Antibody Fv mutations against a Rhizophagus ubiquitin-like domain

The site on this Rhizophagus ubiquitin-like domain-containing protein posed a mixed chemical problem: aliphatic and aromatic side chains lay among charged groups and exposed loop backbone. An antibody had to cover the nonpolar surface while leaving the polar groups with partners or access to water. All structures and binding effects here were model predictions, and experiments might show something different.

Target sequence: MANISLNCLIVLVGDFNDVQCNAVHQTITISTGQHVSDLENAIRARLELEDVPLSLYQIHPGSVQENKIDSGDPISKYYKGQPDAEFFHVTVYSH

Starting Fv: VH: EVQLQESGPSLVKPSQTLSLTCSVTGVAINFAHNNWIRKFPGNKFEYMGYIVHRDITNYNPSLKSRISFTRDTSKNQFYLKLNSVTTEDTATYYCAIGFRPIWGAGTTVTVSS VL: DVVMTQSPVSLPVSLGDQASISCRSSQSLLDKNGEIQLHWFLQKPGQSPKLLIYKASNRASGVPDRFSGSGSGTDFTFKISRVEAEDLGVYFCFQPLHWPYTFGGGTKLEIK

Structure prediction before any mutation:
Amino acid sequence: MANISLNCLIVLVGDFNDVQCNAVHQTITISTGQHVSDLENAIRARLELEDVPLSLYQIHPGSVQENKIDSGDPISKYYKGQPDAEFFHVTVYSH
Amino acid sequence: EVQLQESGPSLVKPSQTLSLTCSVTGVAINFAHNNWIRKFPGNKFEYMGYIVHRDITNYNPSLKSRISFTRDTSKNQFYLKLNSVTTEDTATYYCAIGFRPIWGAGTTVTVSS
Amino acid sequence: DVVMTQSPVSLPVSLGDQASISCRSSQSLLDKNGEIQLHWFLQKPGQSPKLLIYKASNRASGVPDRFSGSGSGTDFTFKISRVEAEDLGVYFCFQPLHWPYTFGGGTKLEIK
Repeated sequence: MANISLNCLIVLVGDFNDVQCNAVHQTITISTGQHVSDLENAIRARLELEDVPLSLYQIHPGSVQENKIDSGDPISKYYKGQPDAEFFHVTVYSH
Repeated sequence: EVQLQESGPSLVKPSQTLSLTCSVTGVAINFAHNNWIRKFPGNKFEYMGYIVHRDITNYNPSLKSRISFTRDTSKNQFYLKLNSVTTEDTATYYCAIGFRPIWGAGTTVTVSS
Repeated sequence: DVVMTQSPVSLPVSLGDQASISCRSSQSLLDKNGEIQLHWFLQKPGQSPKLLIYKASNRASGVPDRFSGSGSGTDFTFKISRVEAEDLGVYFCFQPLHWPYTFGGGTKLEIK
């Protein structure tokens, strides 16, 4: 189990219309032993939102498409260690 | 290996619009910050802003009324337009990708009559 | 805007000397994760900037251990333990925390 930092892209549509453009990039530190639901809660806390449904997608450096992340899954299913800090790792939608 | 190359005019007249293209190889631009940065004579850098997924943009307030970014993910290119240029816009213009970021080679643009 | 103040503006050295560069920010560069968002770049003549140190003290991949960074809050230092000819150029500190992101004014490392 390791602490990793995930660069989350907050996609400014829907319930995120009021999020500032400079808040689009949210770096969240999380343990690979935690669950995607913990990541979702950390994102809500950072954005000061409550009860907003989130959809998270995994992306890799150079991806042209994104892959759905299941809230019930452990983080370690999608991230084995620290991904490249140059790029975004997760896209975040409100729903 | 990630490479970025700026292209566009080297000389622009005052009051015209400066247009630059960044061509990227080695990584898709889709989900990364697509950045523009310029360096003035005398080694002063200015972060002009970025465009990212769903064409979300963030511009330096000093340029907000004159600048726009667009991109074409199918060509893996992103673009800068700077309106109403003056001699104070003479600089080396860099495109860049990511957060740190990874820099292109730079292109020098002179604004002169 | 966050003002990034570098000193000195020019740093003449002999090969083998230690070099030390200061960067001071007008606001704290500590983010919500407890990480310092301060990077150091080198730009050699005719080249693009290259990352040397990220988050104040971490060497980028392939960067020799003669390069180091330190500091916290608003005061940062970049050091070269033994200057080599390939180290000559202009060094910049950069903060990607507070929008708009800002750079220091640069320090030119040059031979006496």

Numbering runs sequentially along each chain, without an antibody numbering scheme. Binder residues carry VH or VL, and unprefixed residues belong to the target. Each mutant was compared with the parent, meaning the best design up to that point.

1. VH G98->A added a methyl group in CDR-H3, where glycine had only grazed E86. The mutation was predicted to be tolerated, with no real gain, and the parent was kept. Alanine packed against F87, but VH F99 lost a backbone hydrogen bond to E86 and VH I102 lost contact with it. These changes may have cancelled out.

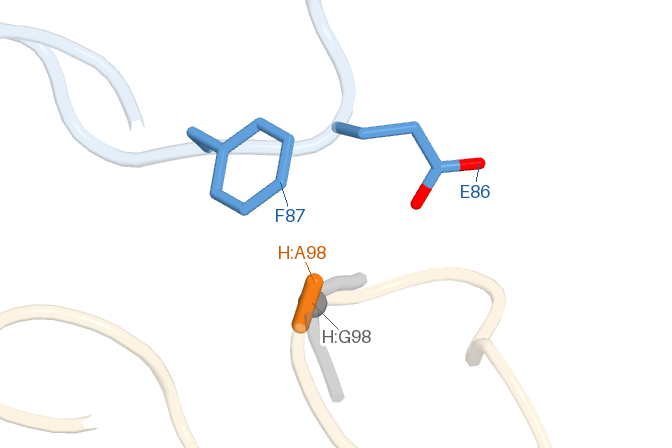
VH G98->A beside E86 and F87, with the old side chain gray, the new one orange and target residues blue. Throughout, dashed lines are the polar contacts of just the one model drawn; the discussion ignores those that don't recur across predictions.

2. VH H53->R replaced a CDR-H2 histidine that rested on L9 and hydrogen-bonded to Y93. Predicted affinity was far lower, and the mutant was discarded. No reliable pose emerged, but a long, charged side chain plausibly could not reproduce the compact ring's polar contact beside a leucine.

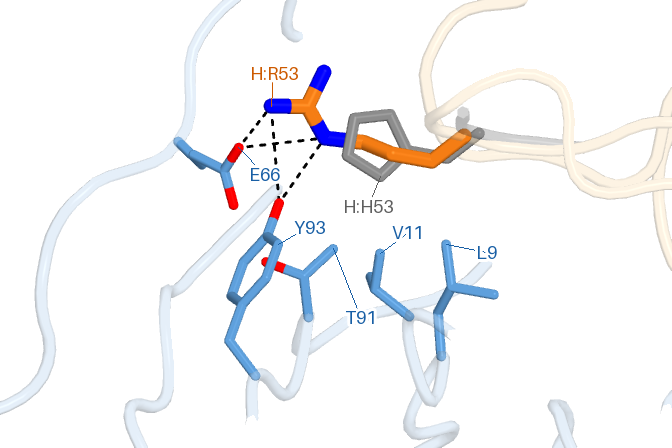
VH H53->R with L9, V11, E66, T91 and Y93.

3. VH F31->M exchanged a CDR-H1 ring that lay against I59, S63, V64, Q65, E66 and T91. This mutant underperformed badly in silico and was dropped. Its binding geometry was uncertain. Methionine is also hydrophobic, so the site probably depended on the breadth and rigidity of the ring.

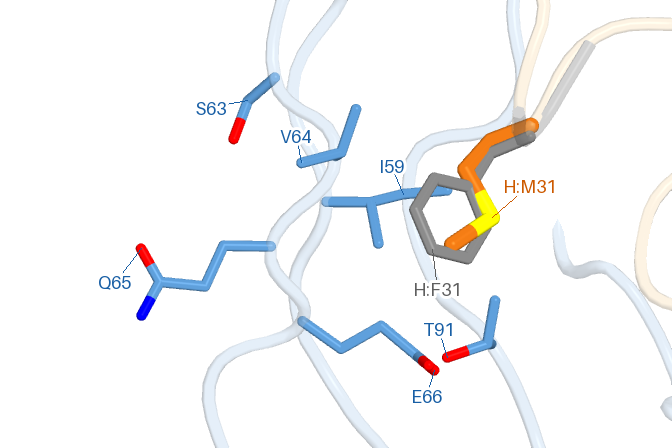
VH F31->M among I59, S63, V64, Q65, E66 and T91.

4. VH I97->N put an amide at the base of CDR-H3, where isoleucine made only marginal contact with E86. It was predicted to be severely damaging, so isoleucine stayed. Asparagine found no stable target contact. VH R100 gained a salt bridge to E86, but VH V27 and VH A32 left F87, and VH F99 lost its backbone-to-backbone hydrogen bond with E86. The isoleucine may have supported the loops from within.

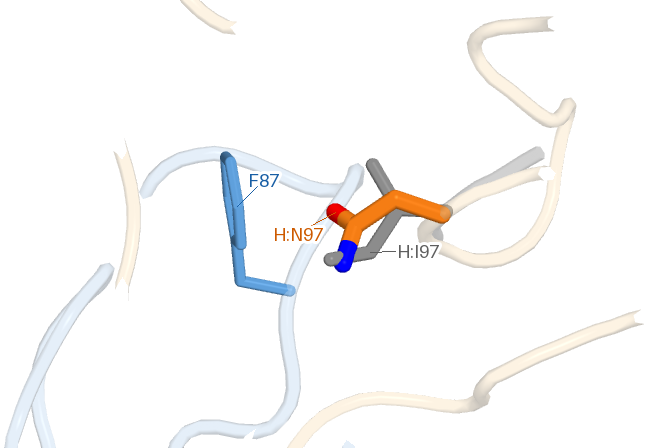
VH I97->N near F87.

5. VH H33->Y enlarged a CDR-H1 ring that packed against F88. The mutant was expected to be a stronger binder and became the parent. Tyrosine kept F88 and also reached V24, plausibly covering more nonpolar surface. The salt bridge gained and the contacts lost elsewhere matched those of the previous mutant, so those shifts alone could not account for either outcome.

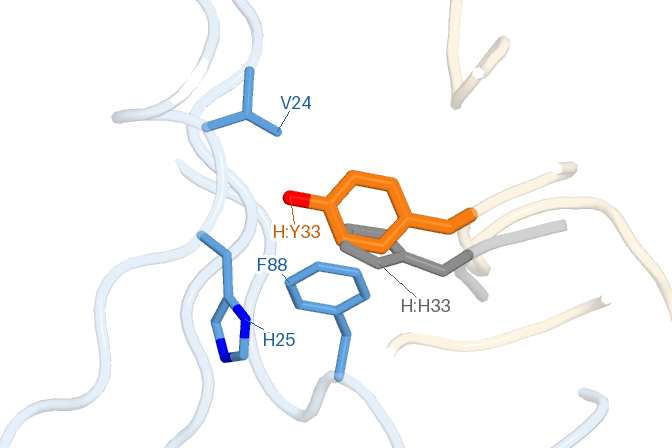
VH H33->Y with V24, H25 and F88.

6. VH N30->F placed an aromatic ring where a CDR-H1 asparagine touched V64. It was far inferior by the score and was not retained. Phenylalanine still touched only V64, while VH I56 lost V11. The added bulk may have disturbed the fit without finding a pocket.

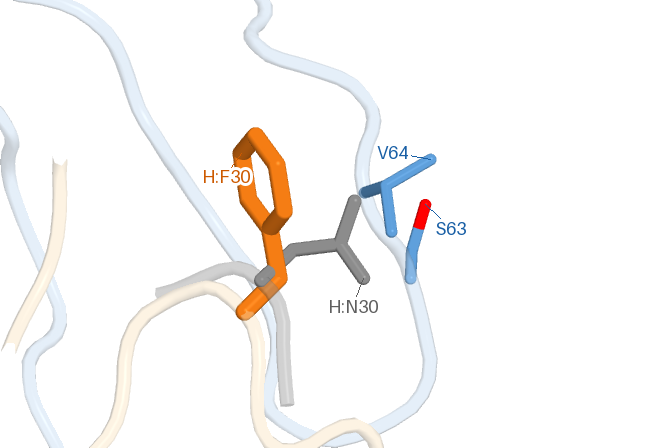
VH N30->F beside S63 and V64.

7. VH F31->M was tried again, now alongside VH Y33, with phenylalanine still contacting I59, the S63 to E66 stretch and T91. Predicted affinity was once more far lower, and the parent stood. The complex again could not be placed with confidence, suggesting that the nearby tyrosine could not compensate for losing this ring.

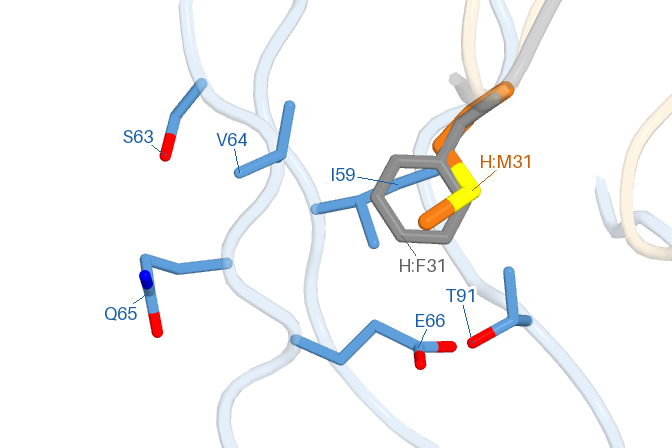
VH F31->M with I59, S63, V64, Q65, E66 and T91.

8. VH R100->V removed a CDR-H3 arginine that packed against E86 and formed a salt bridge with it. The mutant was expected to be a weaker binder and was set aside. Valine still touched E86, and VH R54 gained contact with Y93. The salt bridge was gone, although valine's short, branched shape could have mattered as much as the missing charge.

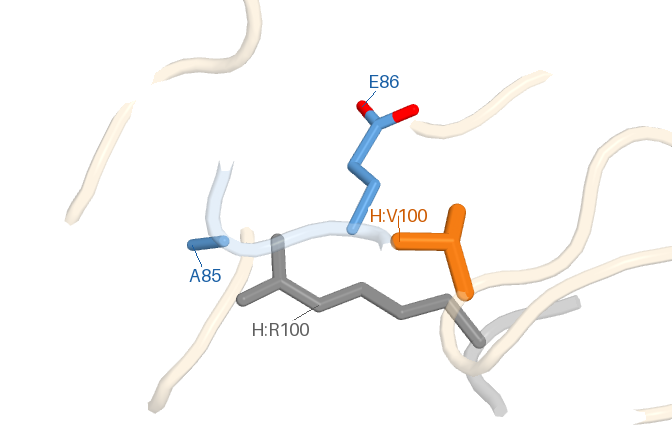
VH R100->V beside A85 and E86.

9. VL N33->W replaced a CDR-L1 amide that hydrogen-bonded to R46 and the backbone of T27. It underperformed in silico, and asparagine was kept. Tryptophan leaned against R46 but made neither bond. VH V27 regained F87, while VH Y50 lost its bond to the C21 backbone and VH I56 lost V11. A compact group that both donates and accepts hydrogen bonds seemed better suited here.

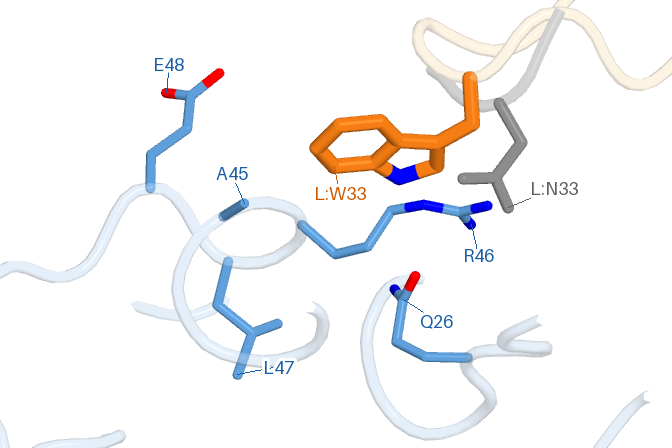
VL N33->W near Q26, A45, R46, L47 and E48, with the old binder superimposed on the new pose.

10. VH A28->S added a hydroxyl to a CDR-H1 alanine that sat against G62. The mutation was predicted to be highly damaging and was abandoned. Serine kept G62 and hydrogen-bonded to the S63 backbone, VH V27 gained P61 and F87, and VH N30 traded its packing on V64 for a bond to that residue's backbone. These contacts did not explain the decline.

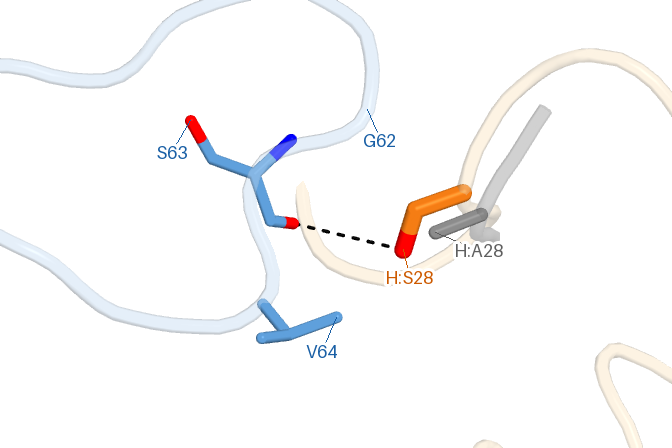
VH A28->S with G62, S63 and V64.

11. VH H53->I/R100->N changed both the histidine, which in this parent touched V11 and bonded to Y93, and the arginine paired with E86. The double mutant was expected to be a much weaker binder, so neither mutation was kept. Isoleucine retained V11 but could not hydrogen-bond to Y93, and asparagine had no lasting target contact. Either loss could have contributed, and neither mutation was tested alone.

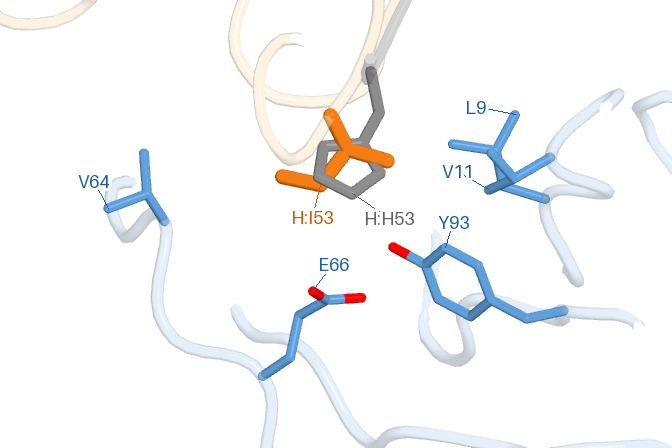
VH H53->I with L9, V11, V64, E66 and Y93.

12. VH N58->G removed a CDR-H2 side chain that lay against C21. Predicted affinity was about the same, and the parent remained. Glycine made no consistent target contact, while VH R54 gained Y93 and VH H53 lost V11. The asparagine's packing probably contributed little.

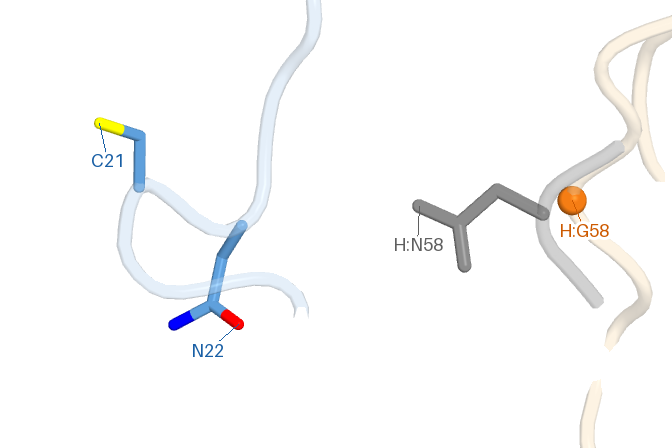
VH N58->G near C21 and N22.

13. VH Y50->R replaced a CDR-H2 tyrosine that hydrogen-bonded to the C21 backbone. The mutant was level with the parent by the score and was not adopted. Arginine preserved the bond, VH V52 and VH H53 touched L9, and VH V27 touched F87. A donor with enough reach apparently served, whether aromatic or not.

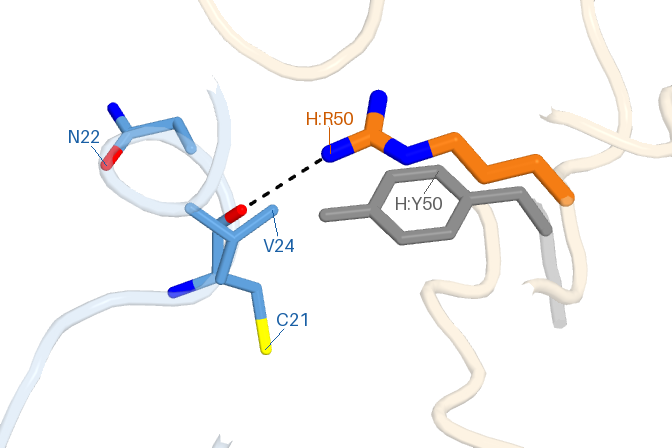
VH Y50->R with C21, N22 and V24.

14. VH A28->Y introduced a large ring at the alanine that touched G62. It outperformed the parent in silico and took its place. Tyrosine lay along G62, S63 and V64, and its backbone hydrogen-bonded to that of P61. VH V27 gained P61 and F87, and VH A32 regained F87, although VH F31 lost S63 and the VH R100 salt bridge disappeared. The ring probably helped by covering a stretch of loop that neither alanine nor serine could span.

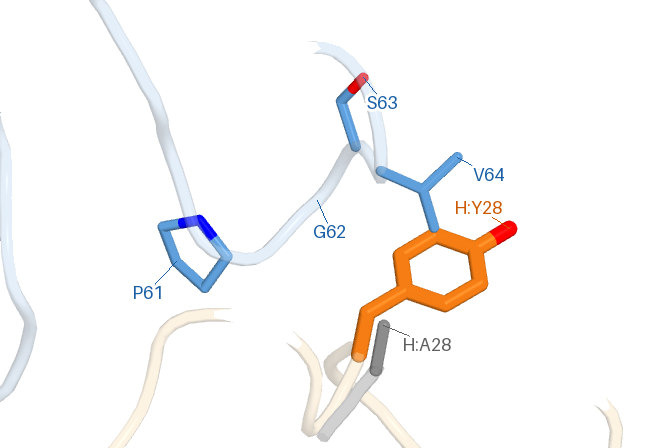
VH A28->Y with P61, G62, S63 and V64.

15. VH R100->M removed the charge from an arginine that now packed against E86 and bonded to it through its own backbone. This was predicted to be tolerated, but without improvement it was not carried forward. Methionine kept both interactions and added A85, while VH V27 lost F87 and VH I56 lost V11. With the salt bridge already absent, a long, unbranched neutral side chain seemed sufficient.

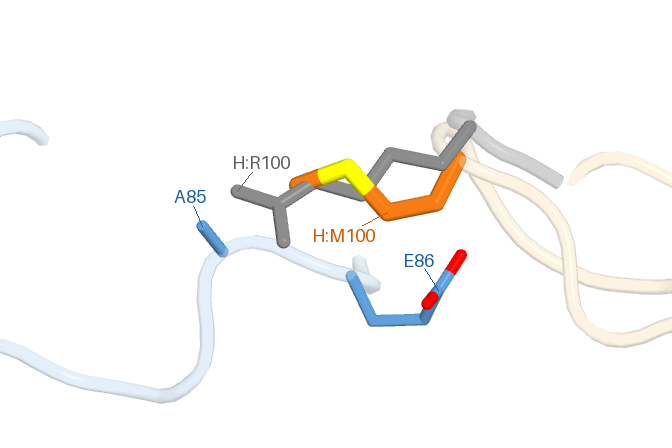
VH R100->M beside A85 and E86.

16. VH F99->L/R100->M combined that methionine with a mutation of the CDR-H3 phenylalanine, which contacted N7, H25, E86, F87 and F88 and bonded to E86 through its backbone. The pair was predicted to be advantageous and was carried forward. Leucine kept all those interactions, and methionine again reached A85. VL N33 moved its backbone-directed bond from T27 to T29 and packed against T27 and I28, while VH V27 lost F87. Since methionine alone had been neutral, leucine probably supplied the gain, perhaps through a better fit, though it may have needed methionine beside it.

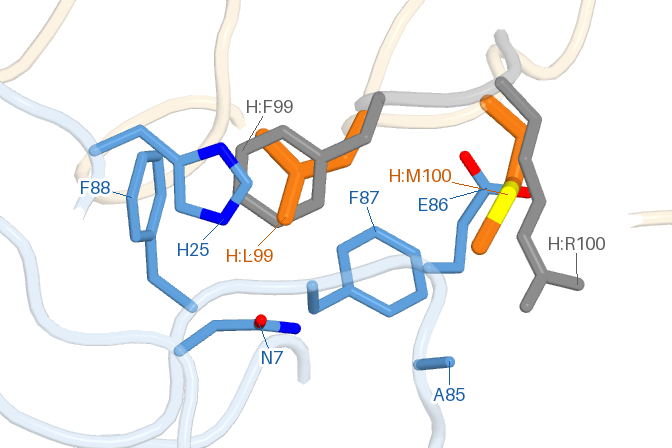
VH F99->L/R100->M with N7, H25, A85, E86, F87 and F88.

The best design overall carried VH A28->Y/H33->Y/F99->L/R100->M with an unchanged VL. Its predicted affinity was far higher than that of the starting Fv, and its interface was modelled with confidence.

Final Fv: VH: EVQLQESGPSLVKPSQTLSLTCSVTGVYINFAYNNWIRKFPGNKFEYMGYIVHRDITNYNPSLKSRISFTRDTSKNQFYLKLNSVTTEDTATYYCAIGLMPIWGAGTTVTVSS VL: DVVMTQSPVSLPVSLGDQASISCRSSQSLLDKNGEIQLHWFLQKPGQSPKLLIYKASNRASGVPDRFSGSGSGTDFTFKISRVEAEDLGVYFCFQPLHWPYTFGGGTKLEIK

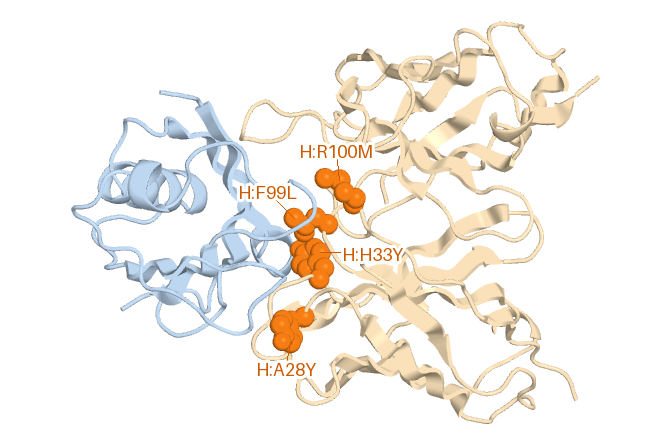
The whole final complex, with the target pale blue, the binder pale orange and side chains that differ from the start as orange spheres.

For this target, the predictions favored an aromatic CDR-H1: tyrosine at VH 28 along the P61 to V64 loop, phenylalanine at VH 31 against I59, V64 and E66, and tyrosine at VH 33 on F88. In CDR-H3 they favored leucine at VH 99 among N7, H25, F87 and F88, paired with methionine at VH 100, with the backbone of both bonding to E86. A salt bridge there appeared dispensable, and isoleucine at VH 97 appeared worth keeping despite its scant target contact.

The preferred polar contacts came from histidine at VH 53, bonding to Y93, and asparagine at VL 33, bonding to R46 and the strand around T27 to T29. VH 50 accepted either tyrosine or arginine as a donor to the C21 backbone, and VH 58 and VH 98 tolerated the small substitutions tried. The predictions argued against serine at VH 28, methionine at VH 31, arginine at VH 53, asparagine at VH 97, valine at VH 100, and bulky rings at VH 30 or VL 33.